# Mutating a nanobody interface against MGEO_18590

The target was the UPF0235 protein MGEO_18590 from Rhodobacterales.

Target sequence: MSKNSLASFAQSGATLAVRVTPNARANKVEIEDETIKISVTAPPADGKANAAVIKLLSKALGVAKTRLNLVQGHKGRDKVFRLD

Starting nanobody, numbered sequentially along the chain: EVQLVESGGGLVQAGDSLRLSCTASGRTSGIFSTAWFRQAPGKEREFVSVIRPLSSSTDYADSVRGRFSISADSAKNTVYLQMNSLKPEDTAVYYCAVSTTSTLGSGKDESVYNHWGQGTQVTVSS

The predicted pose of the binder on its target:
Amino acid sequence: MSKNSLASFAQSGATLAVRVTPNARANKVEIEDETIKISVTAPPADGKANAAVIKLLSKALGVAKTRLNLVQGHKGRDKVFRLD
Amino acid sequence: EVQLVESGGGLVQAGDSLRLSCTASGRTSGIFSTAWFRQAPGKEREFVSVIRPLSSSTDYADSVRGRFSISADSAKNTVYLQMNSLKPEDTAVYYCAVSTTSTLGSGKDESVYNHWGQGTQVTVSS
């Protein structure tokens, strides 16, 4: 998914639920029904998947990474972010 | 925030067609899905149909599949529900609803939708 592909969802105060697949064949951002699905090549260990998710999601939204705050799901594949 | 207004309801005879409109105003960007629900007197509100613009998918309750069709006109910020071959059991208040947050819930569950219209009455006489 290209840069700014989710820019219409980049409103301050928005909450964004994502489902993450680590160790994927390719990095990918897609919408499945009402859920953002993010695949990352990074492994789940040592926060590497979370960092990759933040990078991909911020690029898709067209916002700085520092505006995304992980508020739920630090260790799980189902995560919720708040956009400041 | 987004505001939704339904229109197009009315009194029709069984077998007739009717088209409902749901027009969004205010903040209309960032909509994940738009759905129609309906509530008949004395019954729980039930899912009718959903359209998801980003995934280009639609879905319908089994009771209306093949008779109802959901579509969107993004230039007018309007979602339509075309209702064909109407039956008396389709009599209800029809509500449109949108989800402006991404969720992990089912799109047929009304808890997914965080903005709702006021409803429009559809009455189908035999």

All structures and binding outcomes here came from computation, and none was measured.

## CDR3 and CDR1 around target E34, A17 and F9

The first variant, G107Y in CDR3, was predicted to be deleterious relative to the starting nanobody, the initial reference. G107 had only grazed E34, a loop residue of the target. The variant could not be placed reliably, so a lack of room for tyrosine was only a possibility.

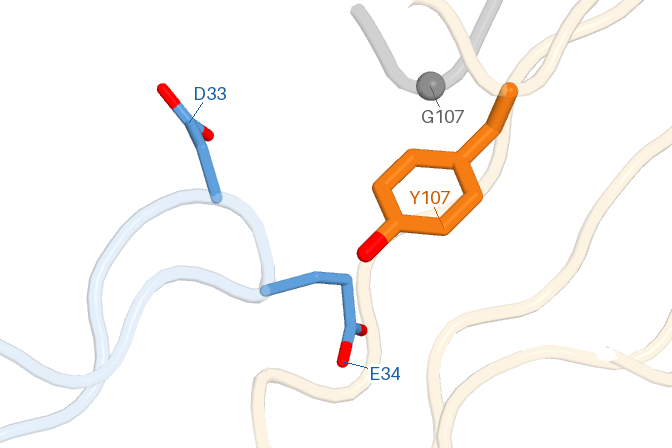
G107Y beside target D33 and E34, with the old side chain gray, the new one orange and target residues blue. Throughout, dashed lines are the polar contacts of just the one model drawn; some don't hold up in repeat predictions, and the text doesn't count them.

S102P, also in CDR3, reduced predicted binding. S102 had packed against target I36 and hydrogen-bonded to the backbone of strand residue A17, including through its own main chain. No dependable pose emerged, but proline lacks both an amide hydrogen and a hydroxyl and probably could not maintain that pairing.

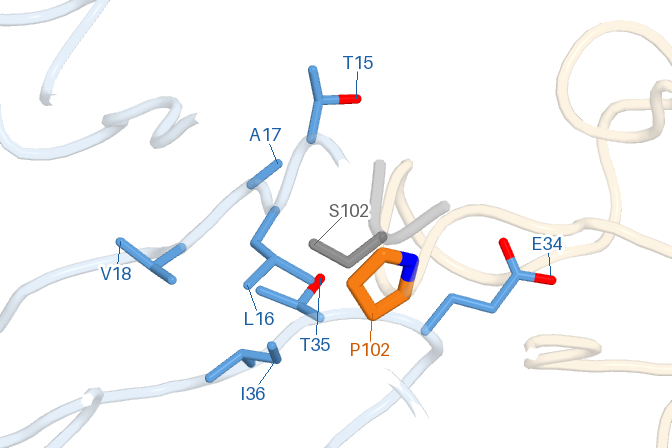
S102P with target T15 to V18 and E34 to I36.

In CDR1, I31L was predicted to be deleterious. The binder's I31 had made only glancing contact with F9 on a target helix. With the variant's position uncertain, the contacts did not explain the cost of so conservative a mutation.

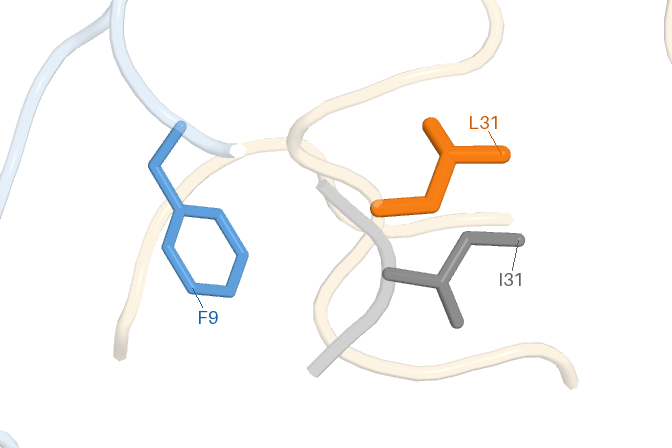
Binder I31L near target F9.

Predicted binding fell with S33R. This CDR1 serine had rested against target E34 and hydrogen-bonded to it. Arginine could in principle pair with glutamate, but no credible complex was obtained, suggesting that the site favored a short polar group.

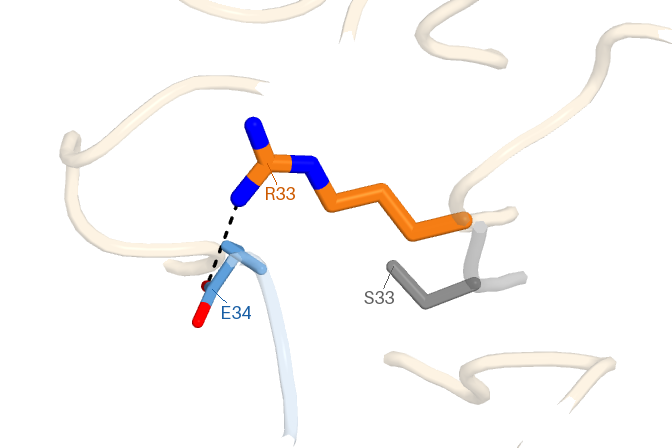
S33R next to target E34.

S29L+S33D+S102I lowered predicted binding and left the pose unresolved. Binder S29 had merely brushed target S8, whereas S33 and S102 had hydrogen-bonded to E34 and A17, respectively. Aspartate may have repelled E34, and isoleucine removed a hydroxyl beside the strand, but the effects could not be separated.

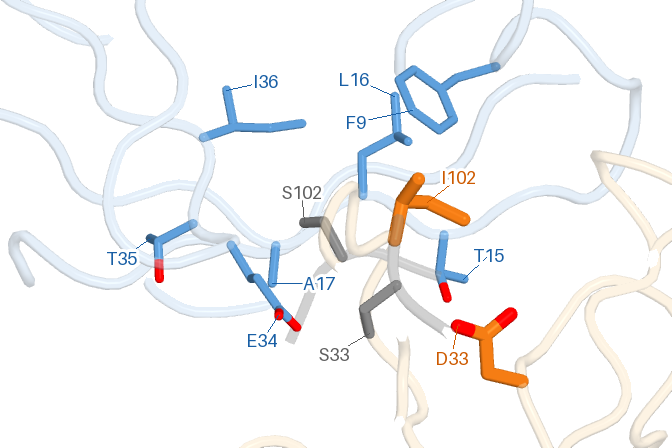
S102I and S33D, with target residues including F9, A17, E34 and I36.

S33A was predicted to be deleterious as well, and gave no trustworthy pose. Alanine adds neither bulk nor charge, so loss of the hydroxyl that had bonded to target E34 was the simplest explanation, consistent with the arginine and aspartate variants.

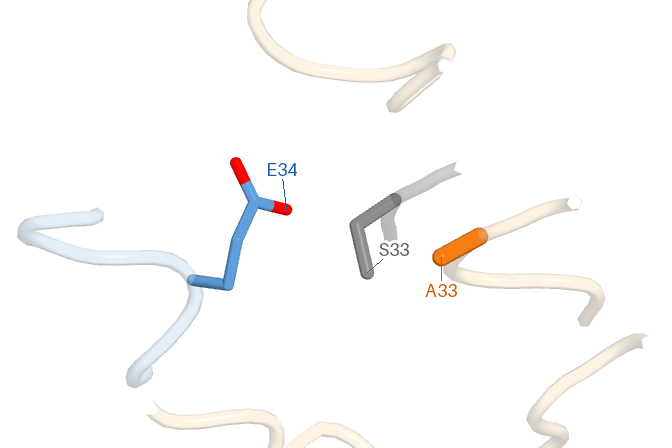
S33A next to target E34.

## Across the target's helix and strands

S29Y+G30F+L104E reduced predicted binding. In CDR1, S29 and G30 had skimmed the target helix around S8 and F9, while L104 in CDR3 had packed against target A17 and D78. The variant had no settled placement. Two new rings might have crowded the helix, or glutamate might have been repelled by D78.

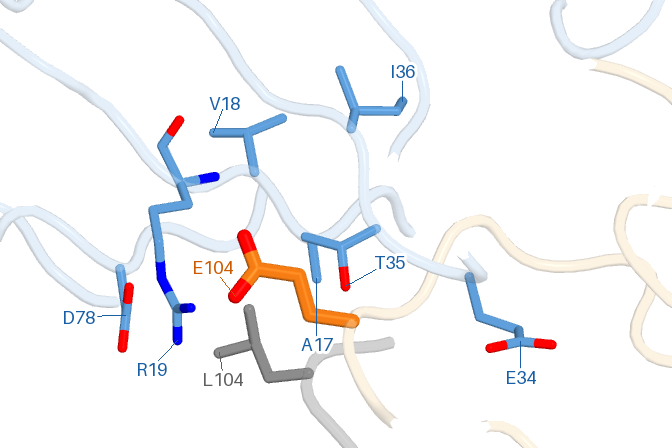
L104E overlaid on the reference pose, with target residues including A17, R19 and D78.

The prediction for G30N+L54F+S57D was deleterious, again without a reliable complex. L54 in CDR2 had lain against target F9 and I31, while G30 had been at the edge of the helix and S57 just within reach of target D33. A rigid ring at 54 or an acid near D33 could have been responsible, as could losing glycine's flexibility.

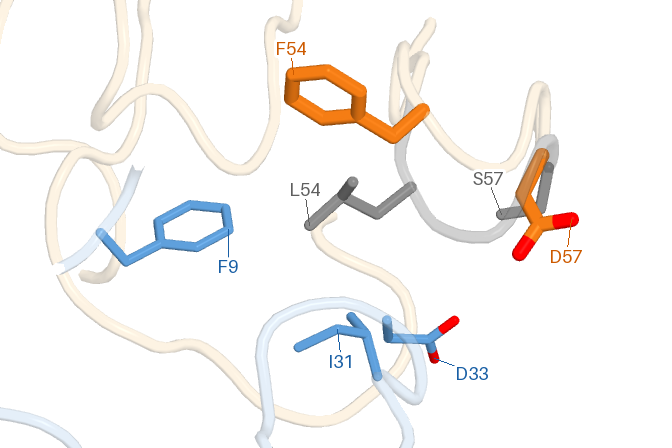
L54F and S57D overlaid on the reference pose, with target F9, I31 and D33.

S55A+T101R+L104F greatly improved predicted binding and became the reference. Where leucine had reached target A17 and D78, F104 also covered V18, R19, T35 and K79. In CDR2, A55 packed against target I31, which serine had only grazed, while R101 in CDR3 stayed as marginal to T15 and E34 as threonine had been.

Elsewhere, binder S102 gained packing against A17 and the G107 backbone bonded to E34, although S33 lost its E34 contacts, evidently dispensable in this setting. A broad aromatic ring lying across the target's strands was a plausible source of the gain, but no variant isolated it.

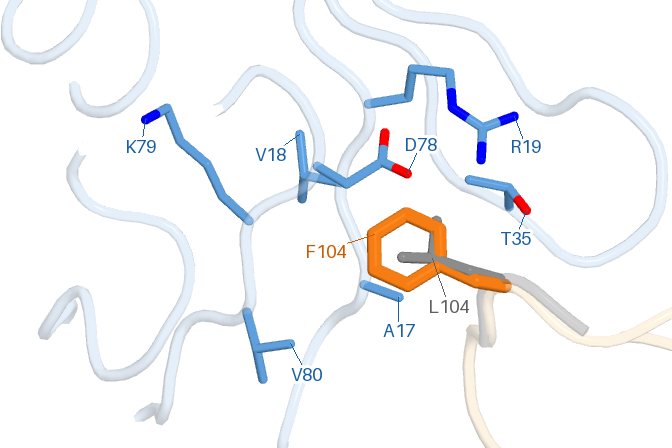
L104F with target A17, V18, R19, T35, D78, K79 and V80.

## CDR2 and CDR3 between the acidic loop and the helix

G107T sharply reduced predicted binding. Threonine packed against target E34, replacing glycine's backbone hydrogen bond. Binder R52 lost its salt bridge and packing with E34, and F32 lost contact with target I36. S33 regained its bond to E34 and S102 picked up target L16, without making up the difference. Together with G107Y, this suggested that a side chain at 107 disturbed the arrangement around the glutamate.

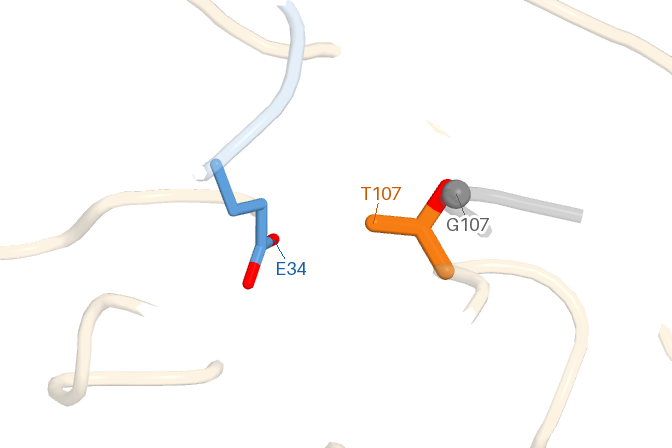
G107T beside target E34.

P53R in CDR2 was predicted to be neutral and was not retained. Proline had made no consistent contact, whereas arginine lay against target F9. Binder F32 exchanged target I31 and I36 for L16, L54 gained E34 and A55 gained D33, but R27 lost its hydrogen bond to target Q11. The gains and losses apparently balanced.

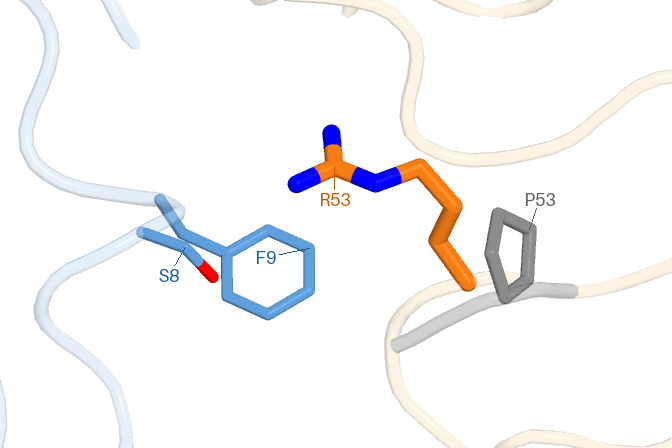
P53R with target S8 and F9, the earlier binder overlaid on the new pose.

P53R+L54M+S99L was predicted to be beneficial, and all three mutations entered the reference. R53 both packed against target F9 and hydrogen-bonded to S8. M54 kept leucine's contacts with target F9 and I31 and added L6 and I36, while L99 in CDR3 met E34 where serine had lacked a steady partner. Binder A55 shifted from target I31 to D33, and R27 again let go of Q11.

Flexible methionine may have fitted this hydrophobic patch better than leucine or the phenylalanine tried earlier. Since P53R alone had been neutral, the gain probably required L54M, S99L or both, perhaps in concert with the arginine.

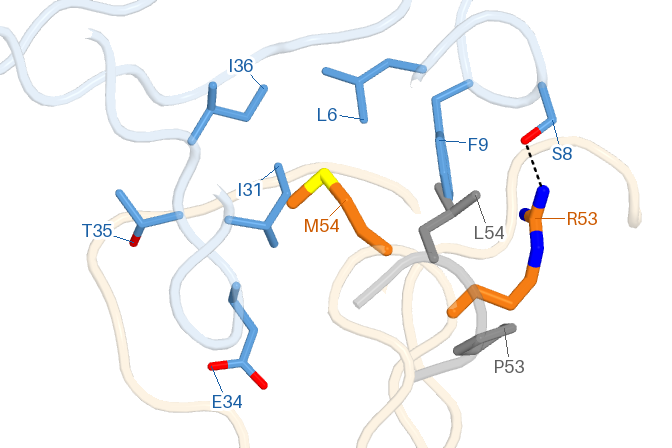
L54M and P53R with target residues including L6, S8, F9, I31 and I36, the earlier binder overlaid on the new pose.

## The CDR3 periphery and the rim near target D33

Predicted binding improved with N114D, which was carried forward. Neither asparagine nor aspartate at this CDR3 position made a persistent target contact. Instead, binder S33 recovered its hydrogen bond to target E34, G105 formed a main-chain bond with E34 as G107 lost its own, and S106 settled against D33. The effect was presumably indirect, perhaps through the shape of CDR3, although the contacts did not reveal how.

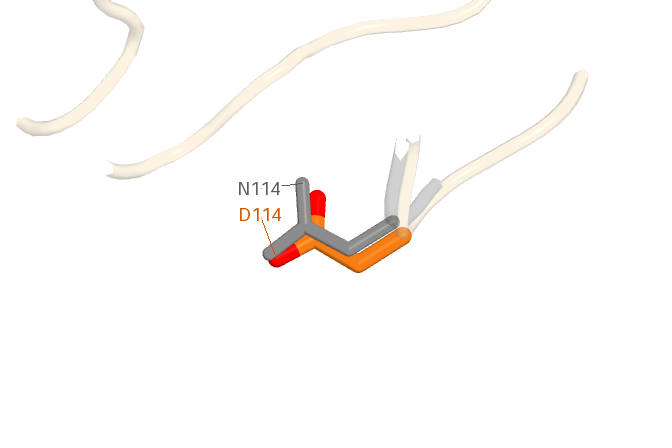
N114D, with no target residue near enough to be drawn.

R52Y+F104L+S106T was predicted to be strongly deleterious. R52 had formed salt bridges with target D33 and E34, F104 had spread across the strands, and S106 had leaned on D33. No convincing pose remained. Tyrosine removed a complementary charge and leucine offered less surface than phenylalanine, both likely costs, though a contribution from threonine could not be excluded.

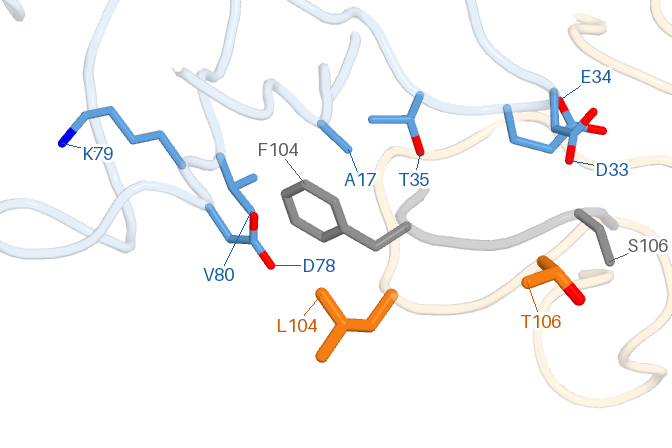
F104L and S106T overlaid on the reference pose, with target residues including A17, D33, T35, D78 and K79.

G105N left predicted binding essentially unchanged, and the reference kept glycine. The main-chain hydrogen bond to target E34 gave way to a faint contact from asparagine, with no changes elsewhere. That particular bond therefore seemed to contribute little.

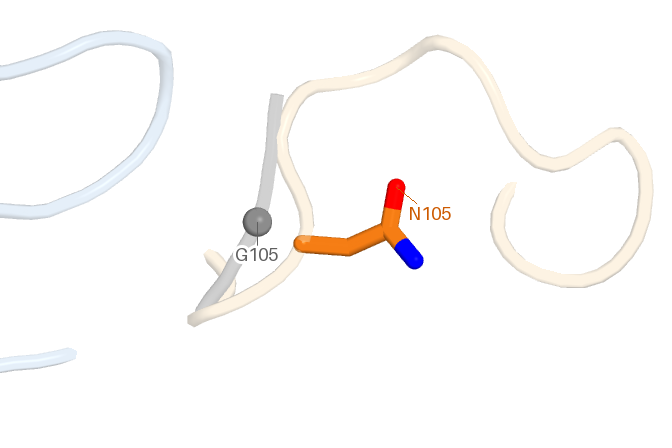
G105N, with no target residue within drawing distance.

A55H greatly reduced predicted binding. Alanine had sat against target D33, whereas histidine packed against target I31 and hydrogen-bonded to its backbone. Binder S29 and G107 gained backbone bonds to S8 and E34, respectively, and S102 met I36. However, F32 lost target L16, R52 no longer packed against E34, and R53 lost its bond to S8. The larger side chain may have displaced CDR2, at a cost the new bonds did not repay.

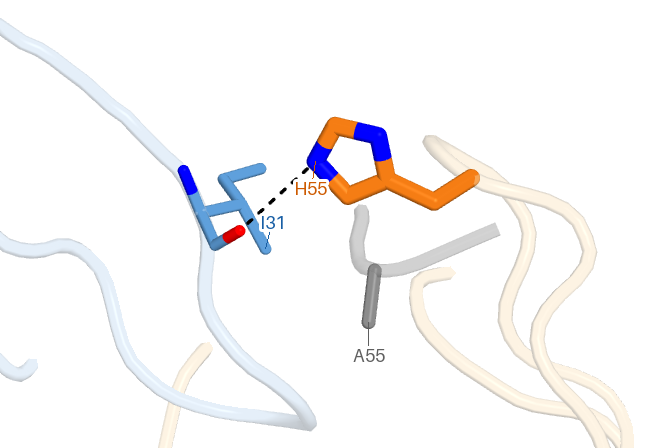
A55H with target I31, the earlier binder overlaid on the new pose.

## The interface as a whole

The best design carried P53R+L54M+S55A+S99L+T101R+L104F+N114D. Its interface was modelled with confidence, and its predicted binding was greatly improved over the starting nanobody.

Final sequence: EVQLVESGGGLVQAGDSLRLSCTASGRTSGIFSTAWFRQAPGKEREFVSVIRRMASSTDYADSVRGRFSISADSAKNTVYLQMNSLKPEDTAVYYCAVLTRSTFGSGKDESVYDHWGQGTQVTVSS

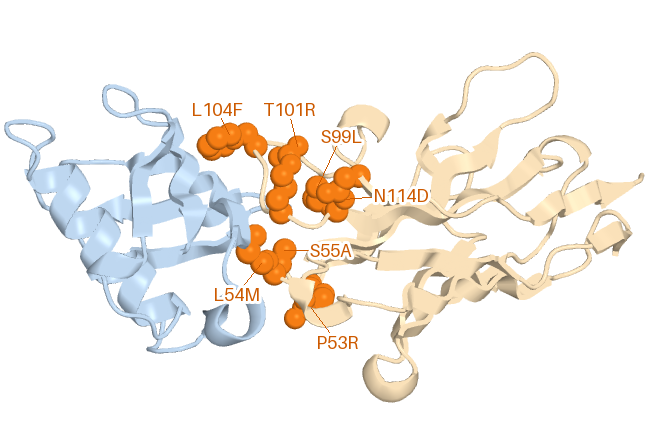
The final complex, with the target pale blue, the binder pale orange and side chains that differ from the start as orange spheres.

The predictions favored a binder that engaged three parts of the target. On the strands, they favored aromatic F104 over A17 to R19, T35, D78 and K79, alongside hydrogen bonds from S102 to the backbones of T15 and A17, with R101 resting on T15. Around target F9, they favored hydrophobic contact from F32 and flexible M54, with R53 reaching S8. At the acidic loop, they favored positively charged R52 bridging D33 and E34, supported by the S33 hydroxyl, the T103 backbone and packing from L99. The preferences at 52, 54, 99, 101 and 104 rested on combined mutations and were correspondingly less certain.

The predictions also favored a small residue at 55, glycine at 107, isoleucine at binder position 31 and, away from the contact surface, aspartate at 114. They argued against proline at 102, replacing S33, and adding bulk at 55 or 107, even when that bulk made new contacts. More tentatively, they disfavored acidic side chains facing target D33, E34 or D78.